# Mutating a minibinder against a DUF2442 protein

The target was the DUF2442 domain-containing protein from Prochlorothrix hollandica.

Target sequence: MVPSNTLSAADLEAQIDRAERVAQLADAGEPRAQAAHYDRDTDRVVIQLRDGSVFMFPSRLGQGLAGAAAADLARVEVTPSGIGLHWERLDVDLQVPSLLRGIYGTQAWMARLRGDVG

Starting binder: MTEKEKRKIKRSFRKTLKKLKEKYGLSDEKTDRLFNGFSPPISNYEIDEEFMELYDNLKELVQ

The two are predicted to dock like this:
Amino acid sequence: MVPSNTLSAADLEAQIDRAERVAQLADAGEPRAQAAHYDRDTDRVVIQLRDGSVFMFPSRLGQGLAGAAAADLARVEVTPSGIGLHWERLDVDLQVPSLLRGIYGTQAWMARLRGDVG
Amino acid sequence: MTEKEKRKIKRSFRKTLKKLKEKYGLSDEKTDRLFNGFSPPISNYEIDEEFMELYDNLKELVQ
């Protein structure tokens, strides 16, 4: 049993360092974004990856993006680590490695996209 | 847990990390790695027990 306790500043630094080390190891095996934008003409989110490849997906697939106004979709940002995309006006966060695996939201969302939900 | 409840928790977690960043002088990149490193791999809306324990601890730390 682990009692509930206040996390000290030293414990915080250790947890941050551990999480950063894990994320850095994942960087070696997972894609990261360099830039992203919304292409209104094709209704697609376009992601420029740090390795020079480009990935894109239709906005309607993304949980929280489907049905959103083009002006809001256009306000997409790559997060500082390159792991995430953030839409400030929509309060949406999607992870680049998941997107590249064809995962655009929660399991429930994906089931709806595939027509599996009764 | 509903998807609405999960979004609310993630939004609160993002705010908590912002306070932590300010209090301890963390870089934007390090803060972002904390947000994304504890988010479920399928979607930023999946929440588990390990995440909730960390989140509760971080809330106490920024008070």

All structures and binding outcomes here were predicted computationally, and none was measured.

## 1. F38M and I42L

In the binder's loop, Phe38 lay against target Ala19 and Ile42 against target Ile103. Mutating both weakened predicted binding, so the starting design remained the running best. The variant could not be placed reliably, which left the cause unclear.

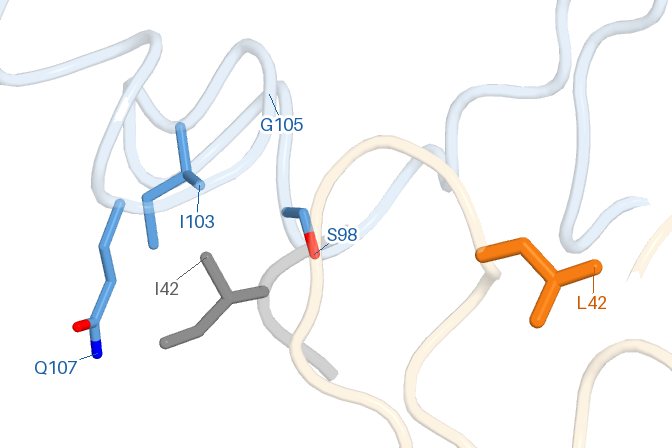
I42L overlaid on the earlier pose, with the old side chain gray, the new one orange, and target residues including Ser98 and Ile103 blue. The close-ups each come from a single predicted structure, whose polar contacts are dashed; the text counts only contacts that most of the models share.

## 2. E3R and Y45F

Binder Tyr45, also in the loop, rested on target Gln63 and Thr106, which binder Glu3 only grazed. Predicted affinity was about unchanged, and neither mutation was kept. The binder shifted: Phe45 lost steady contact and Arg3 approached the like-charged target Arg112. A new salt bridge from binder Lys10 to target Asp93 may have compensated.

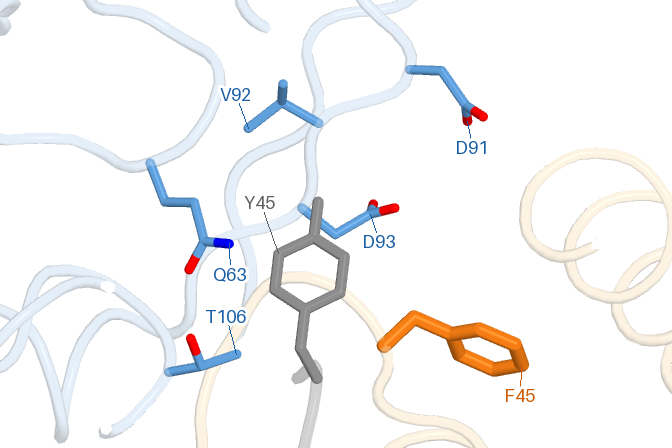
Y45F with target Gln63, Asp93 and Thr106.

## 3. N36W

Asn36, on the binder's second helix, touched target Ile83 and made a backbone hydrogen bond to target Gln95. With tryptophan there, predicted binding was stronger, and this variant became the running best.

Trp36 spread across target Ile83, Gly84, Asp93, Leu94 and Gln95. The pose also moved, bringing binder Arg33 onto target Ala23 and binder Phe38 onto target Ile16. The broad indole ring probably suited this mostly strand-built surface, where glycine's lack of a side chain leaves room.

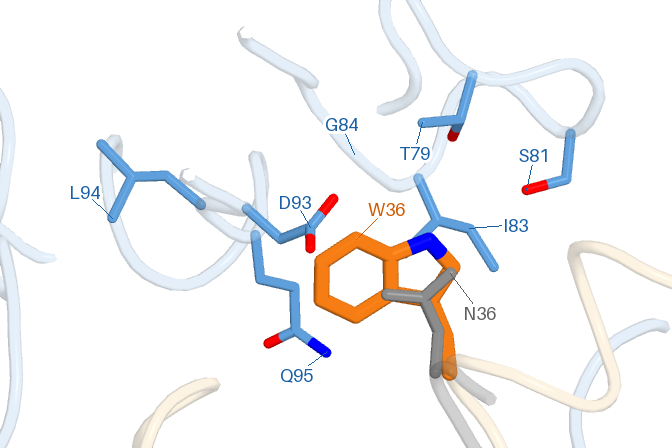
N36W with target Ile83, Gly84, Asp93, Leu94 and Gln95.

## 4. D28M, W36I and Y45T

Binder Asp28 touched target Pro80, Trp36 covered the strand patch, and Tyr45 contacted target Thr106 and hydrogen-bonded to the backbone of target Gln63. Predicted affinity was far lower after these mutations, and no dependable complex emerged. The smaller, branched isoleucine likely could not replace the indole, although the other mutations may have contributed.

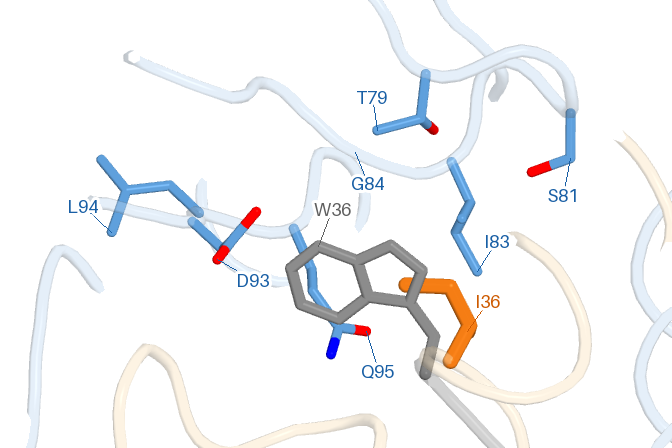
W36I with target Ile83, Gly84 and Gln95.

## 5. E29N, K30R and F38Y

Binder Glu29 sat against target Ser81, Lys30 against target Glu20, and Phe38 against target Ile16 and Ala19. The combination gave weaker predicted binding and was dropped. Its position on the target was uncertain, so the contacts offered no explanation.

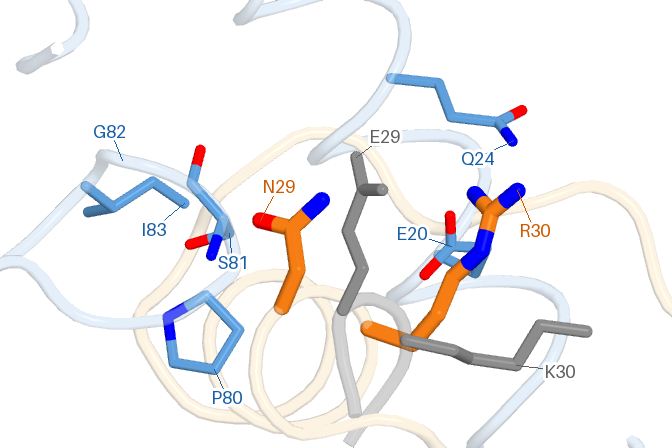
K30R and E29N overlaid on the earlier pose, with target Glu20, Gln24 and Ser81.

## 6. W36Y and Y45D

These mutations replaced binder Trp36 on the strand patch and binder Tyr45 beside target Gln63 and Thr106. Predicted affinity came out lower. Binder Tyr36 reached target Thr79 but gave up target Asp93 and Leu94, while binder Asp45 hardly engaged and Phe38 left target Ile16. The smaller ring at position 36 may have covered the strands less well, but its effect was not isolated.

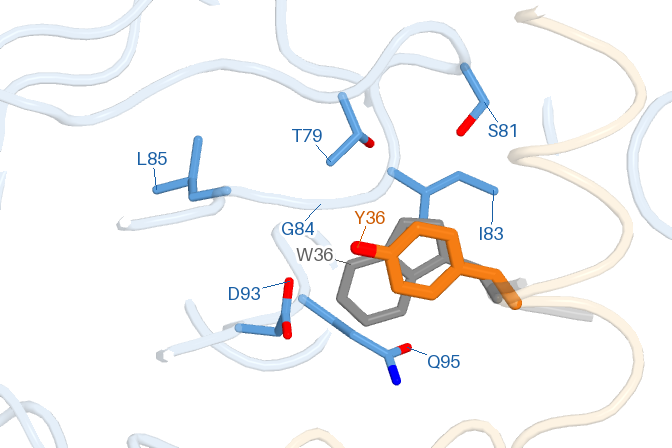
W36Y with target Thr79, Ile83, Gly84 and Gln95.

## 7. N44Q

Binder loop residue Asn44 hydrogen-bonded to the backbone of target Asp93 and touched target Leu94 and Gln95. Lengthening it made little difference to predicted binding, so asparagine stayed. Gln44 preserved the hydrogen bond while its packing moved to Asp93, suggesting that either amide could serve.

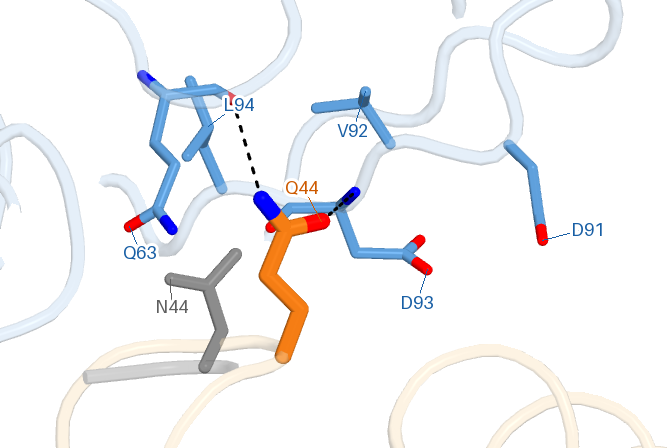
N44Q with target Asp93 and Leu94, the old binder overlaid on the new pose.

## 8. Y24K and L54F

Tyr24, on the binder's first helix, only brushed target Glu13, while Leu54, on its third, touched target Gln15. Predicted affinity was higher, and both mutations entered the running best.

Lys24 formed a salt bridge with Glu13, and Phe54 lay across Leu12, Gln15 and Ile16 of the same target helix. Binder Trp36 gained a hydrogen bond to target Thr79, although some packing was lost elsewhere. Either the charge pairing or the wider hydrophobic coverage could explain the gain.

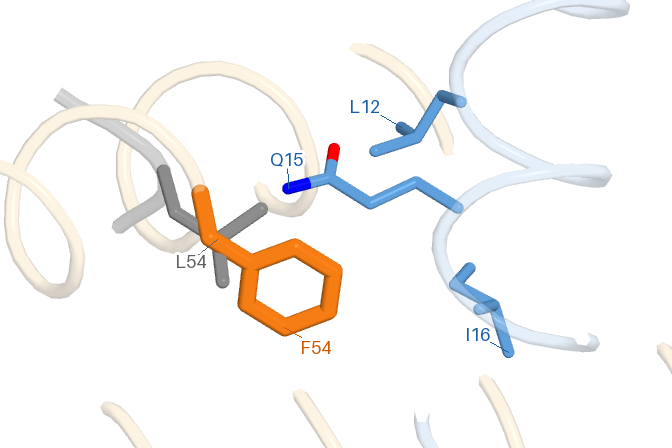
L54F with target Leu12, Gln15 and Ile16.

## 9. L34E and L58Y

Binder Leu34 rested on target Ile16 and Glu20, and binder Leu58 lay at the edge of target Leu12 and Ile16. Predicted binding became much weaker, with no reliable placement. Glutamate probably fitted badly between a hydrophobic side chain and another acid, and tyrosine may have crowded the helix.

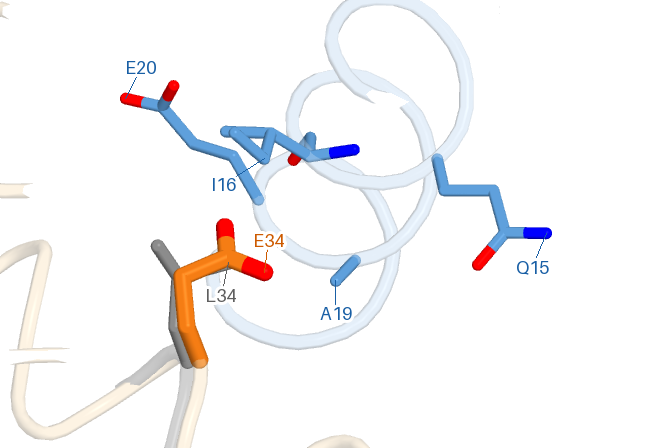
L34E with target Ile16, Ala19 and Glu20.

## 10. R11H and D32A

Binder Arg11 formed a salt bridge with target Asp91. Binder Asp32 hydrogen-bonded to target Thr79 and Ser81, including the serine's backbone. Replacing both left predicted affinity far lower and the complex poorly defined. Alanine's methyl group cannot accept hydrogen bonds, so a lost grip on this target loop was a plausible cause, though R11H could have shared the blame.

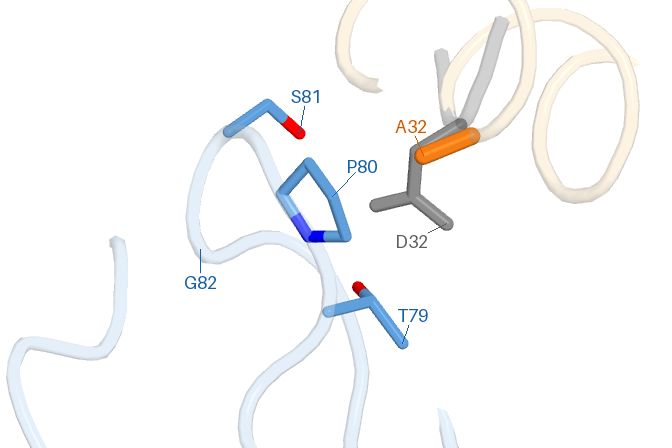
D32A with target Thr79, Pro80 and Ser81.

## 11. E3Q, R11K and Y45L

Binder Glu3 skimmed target Gln63, Tyr45 leaned on it, and Arg11 paired with target Asp91. Predicted binding held roughly level, and the running best stood. Gln3 and Leu45 made no lasting contact, and Lys11 scarcely reached Asp91. Binder Lys10, however, formed salt bridges with target Asp91 and Asp93, apparently covering for its neighbor.

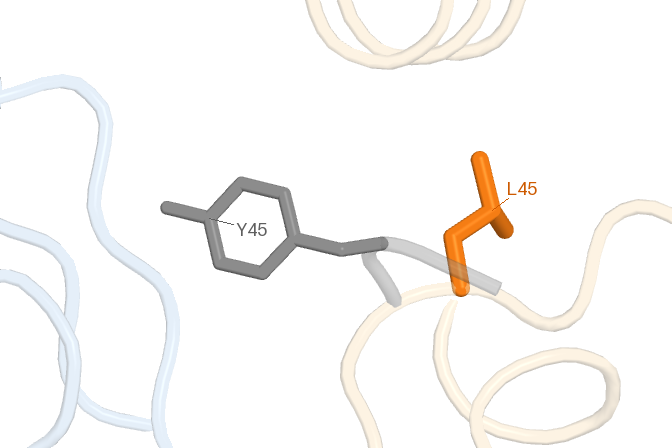
Y45L, with the old binder overlaid on the new pose and no target residue near enough to draw.

## 12. S43H and L61Y

Binder Ser43 made only glancing contact with target Gly105 and Thr106, while Leu61, on the binder's third helix, touched target Leu12. The pair strengthened predicted binding and was carried forward.

His43 settled against target Gln95. Tyr61 covered target Ala9, Leu12 and Glu13 and hydrogen-bonded to that glutamate, while binder Lys10 engaged target Asp91 and Asp93. A ring with a polar tip plausibly suited this partly hydrophobic, partly acidic stretch of helix, but the histidine may also have helped.

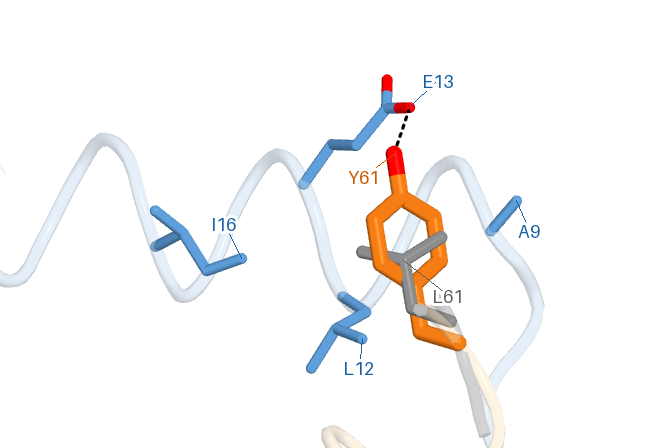
L61Y with target Ala9, Leu12 and Glu13.

## 13. E3V, L20P and L58K

Binder Leu20 contacted target Ile16. Binder Glu3 lightly touched target Gln63 and Thr106, as Leu58 did target Leu12 and Ile16. Predicted affinity was much lower, and no trustworthy pose resulted. Proline could have disrupted the binder's first helix, and lysine would have brought a charge next to hydrophobic surface.

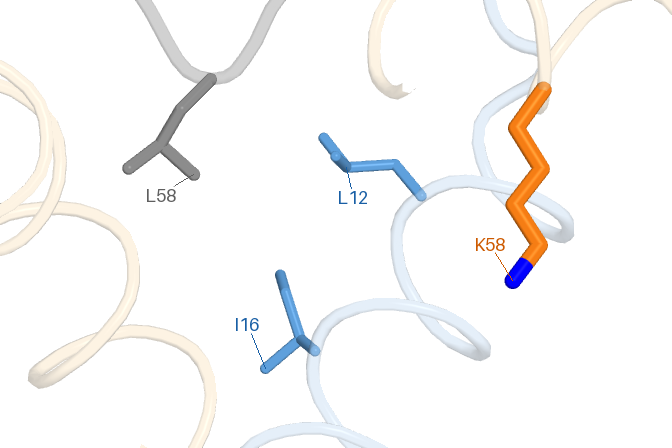
L58K overlaid on the earlier pose, with target Leu12 and Ile16.

## 14. Y45D, E53S and E60R

Binder Tyr45 lay on target Gln63 and Thr106, Glu53 just reached target Asn5, and Glu60 had no regular partner. Higher predicted affinity made this variant the running best.

Asp45 met target Gln107 and Ala108, Ser53 hydrogen-bonded to target Gln15, and Arg60 grazed target Ser8. Binder Glu50 gained a salt bridge to target Arg18, although binder Trp36 and Tyr61 lost their hydrogen bonds. Better polar pairing along the target helix may have been responsible. Y45D had also appeared in variant 6, and its own contribution remained unknown.

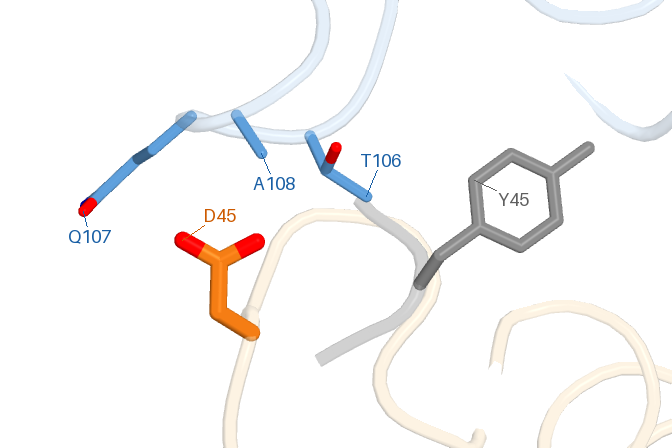
Y45D with target Thr106, Gln107 and Ala108, the old binder overlaid on the new pose.

## 15. R7N and K30E

Binder Arg7 touched target Asp91, and binder Lys30 formed a salt bridge with target Glu20. Predicted binding hardly moved, and neither mutation was retained. Asn7 kept only faint contact and Glu30 none that persisted, so the original interactions appeared dispensable.

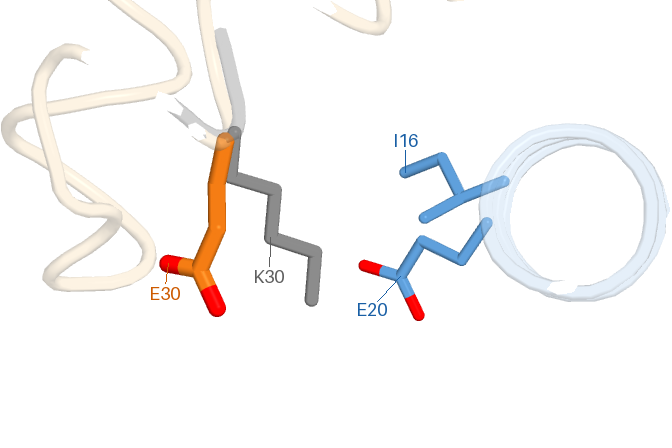
K30E with target Ile16 and Glu20.

## 16. L26F

Leu26, in a binder loop, had no consistent target contact. Phenylalanine gave similar predicted affinity and was not adopted. Binder Phe26 and Leu20 reached target Ile16, and binder Arg33 paired with target Glu20. Those gains may have been offset as binder Glu50 and Ser53 lost their links to target Arg18 and Gln15.

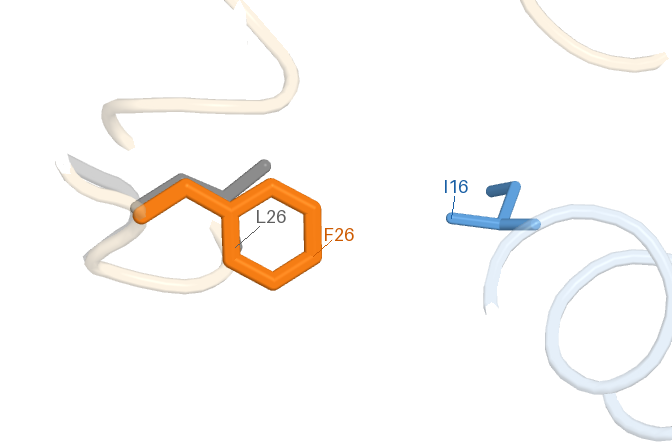
L26F with target Ile16.

## 17. K6R, E29K and F38Y

Binder Lys6 brushed target Thr106, Glu29 touched target Ser81, and Phe38 rested on target Gln15 and Ala19. Predicted binding was comparable, leaving the running best in place. Arg6 engaged Thr106 more fully, Lys29 stayed on Ser81, and Tyr38 added a hydrogen bond to the Gln15 backbone. Such a bond may gain little when it merely replaces one to water.

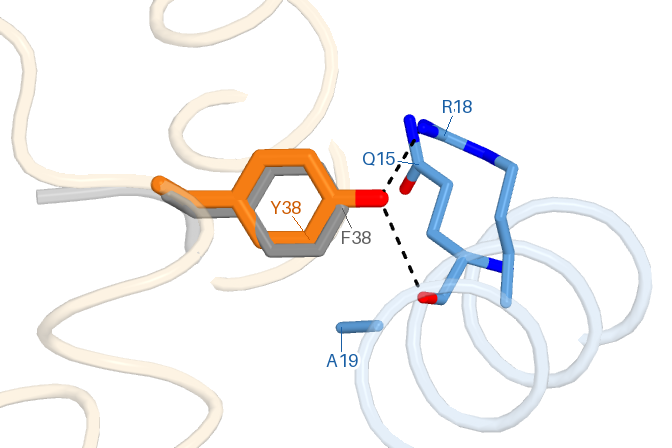
F38Y with target Gln15, Arg18 and Ala19.

## 18. E29K and E46N

Binder Glu29 lay against target Ser81, while Glu46, in the binder's loop, had no stable target partner. This variant had lower predicted affinity. Contacts at both positions were unchanged, but binder Glu50 lost target Arg18, and binder Ser53 and Asn57 lost hydrogen bonds to target Gln15. Variant 16 had tolerated similar losses, so the contacts did not fully explain the result.

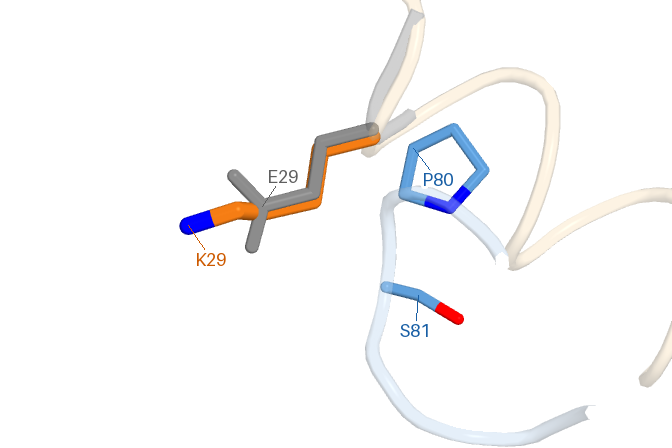
E29K with target Pro80 and Ser81.

## 19. E3D and F38Y

Binder Glu3 hydrogen-bonded to target Gln63, and binder Phe38 contacted target Gln15 and Ala19. Predicted affinity stayed about level, and the mutations were not kept. The shorter Asp3 lost its bond, while Tyr38 hydrogen-bonded to target Arg18 and the Gln15 backbone. The effects may have cancelled, or each may have been small.

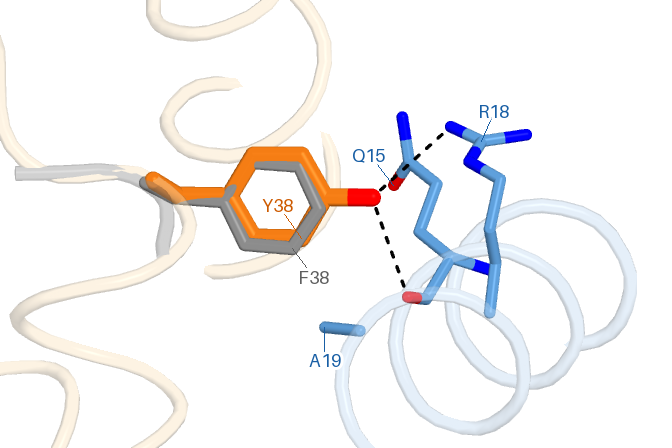
F38Y with target Gln15, Arg18 and Ala19.

## What the predictions favored

The overall best was variant 14, carrying Y24K, N36W, S43H, Y45D, E53S, L54F, E60R and L61Y. Its predicted binding was far stronger than the starting design's, and its interface was modelled with confidence.

Final binder: MTEKEKRKIKRSFRKTLKKLKEKKGLSDEKTDRLFWGFSPPIHNDEIDEEFMSFYDNLKRYVQ

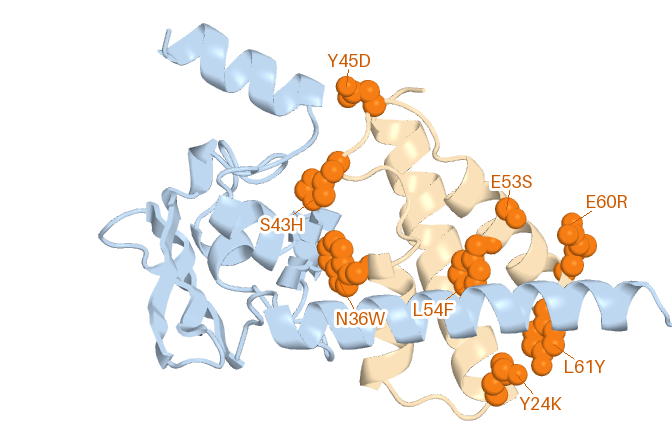
The final complex, with the target pale blue, the binder pale orange, and side chains that differ from the start as orange spheres.

The predictions most clearly favored tryptophan at binder position 36, lying across the target's strands. They also supported keeping binder Asp32 for hydrogen bonds to target Thr79 and Ser81, and basic residues at binder positions 10, 11 and 14 facing target Asp91 and Asp93.

Along the target helix bearing Leu12 and Ile16, the favored binder had leucines at 34 and 58 and aromatic rings at 38, 54 and 61. Binder Lys24, Glu50 and Ser53 supplied polar partners for target Glu13, Arg18 and Gln15. These preferences were inferred from grouped mutations or contacts alone, so they were less certain.

The predictions argued against shrinking binder residue 36, removing the acid at 32, placing charges at 34 or 58, or putting proline in the first helix.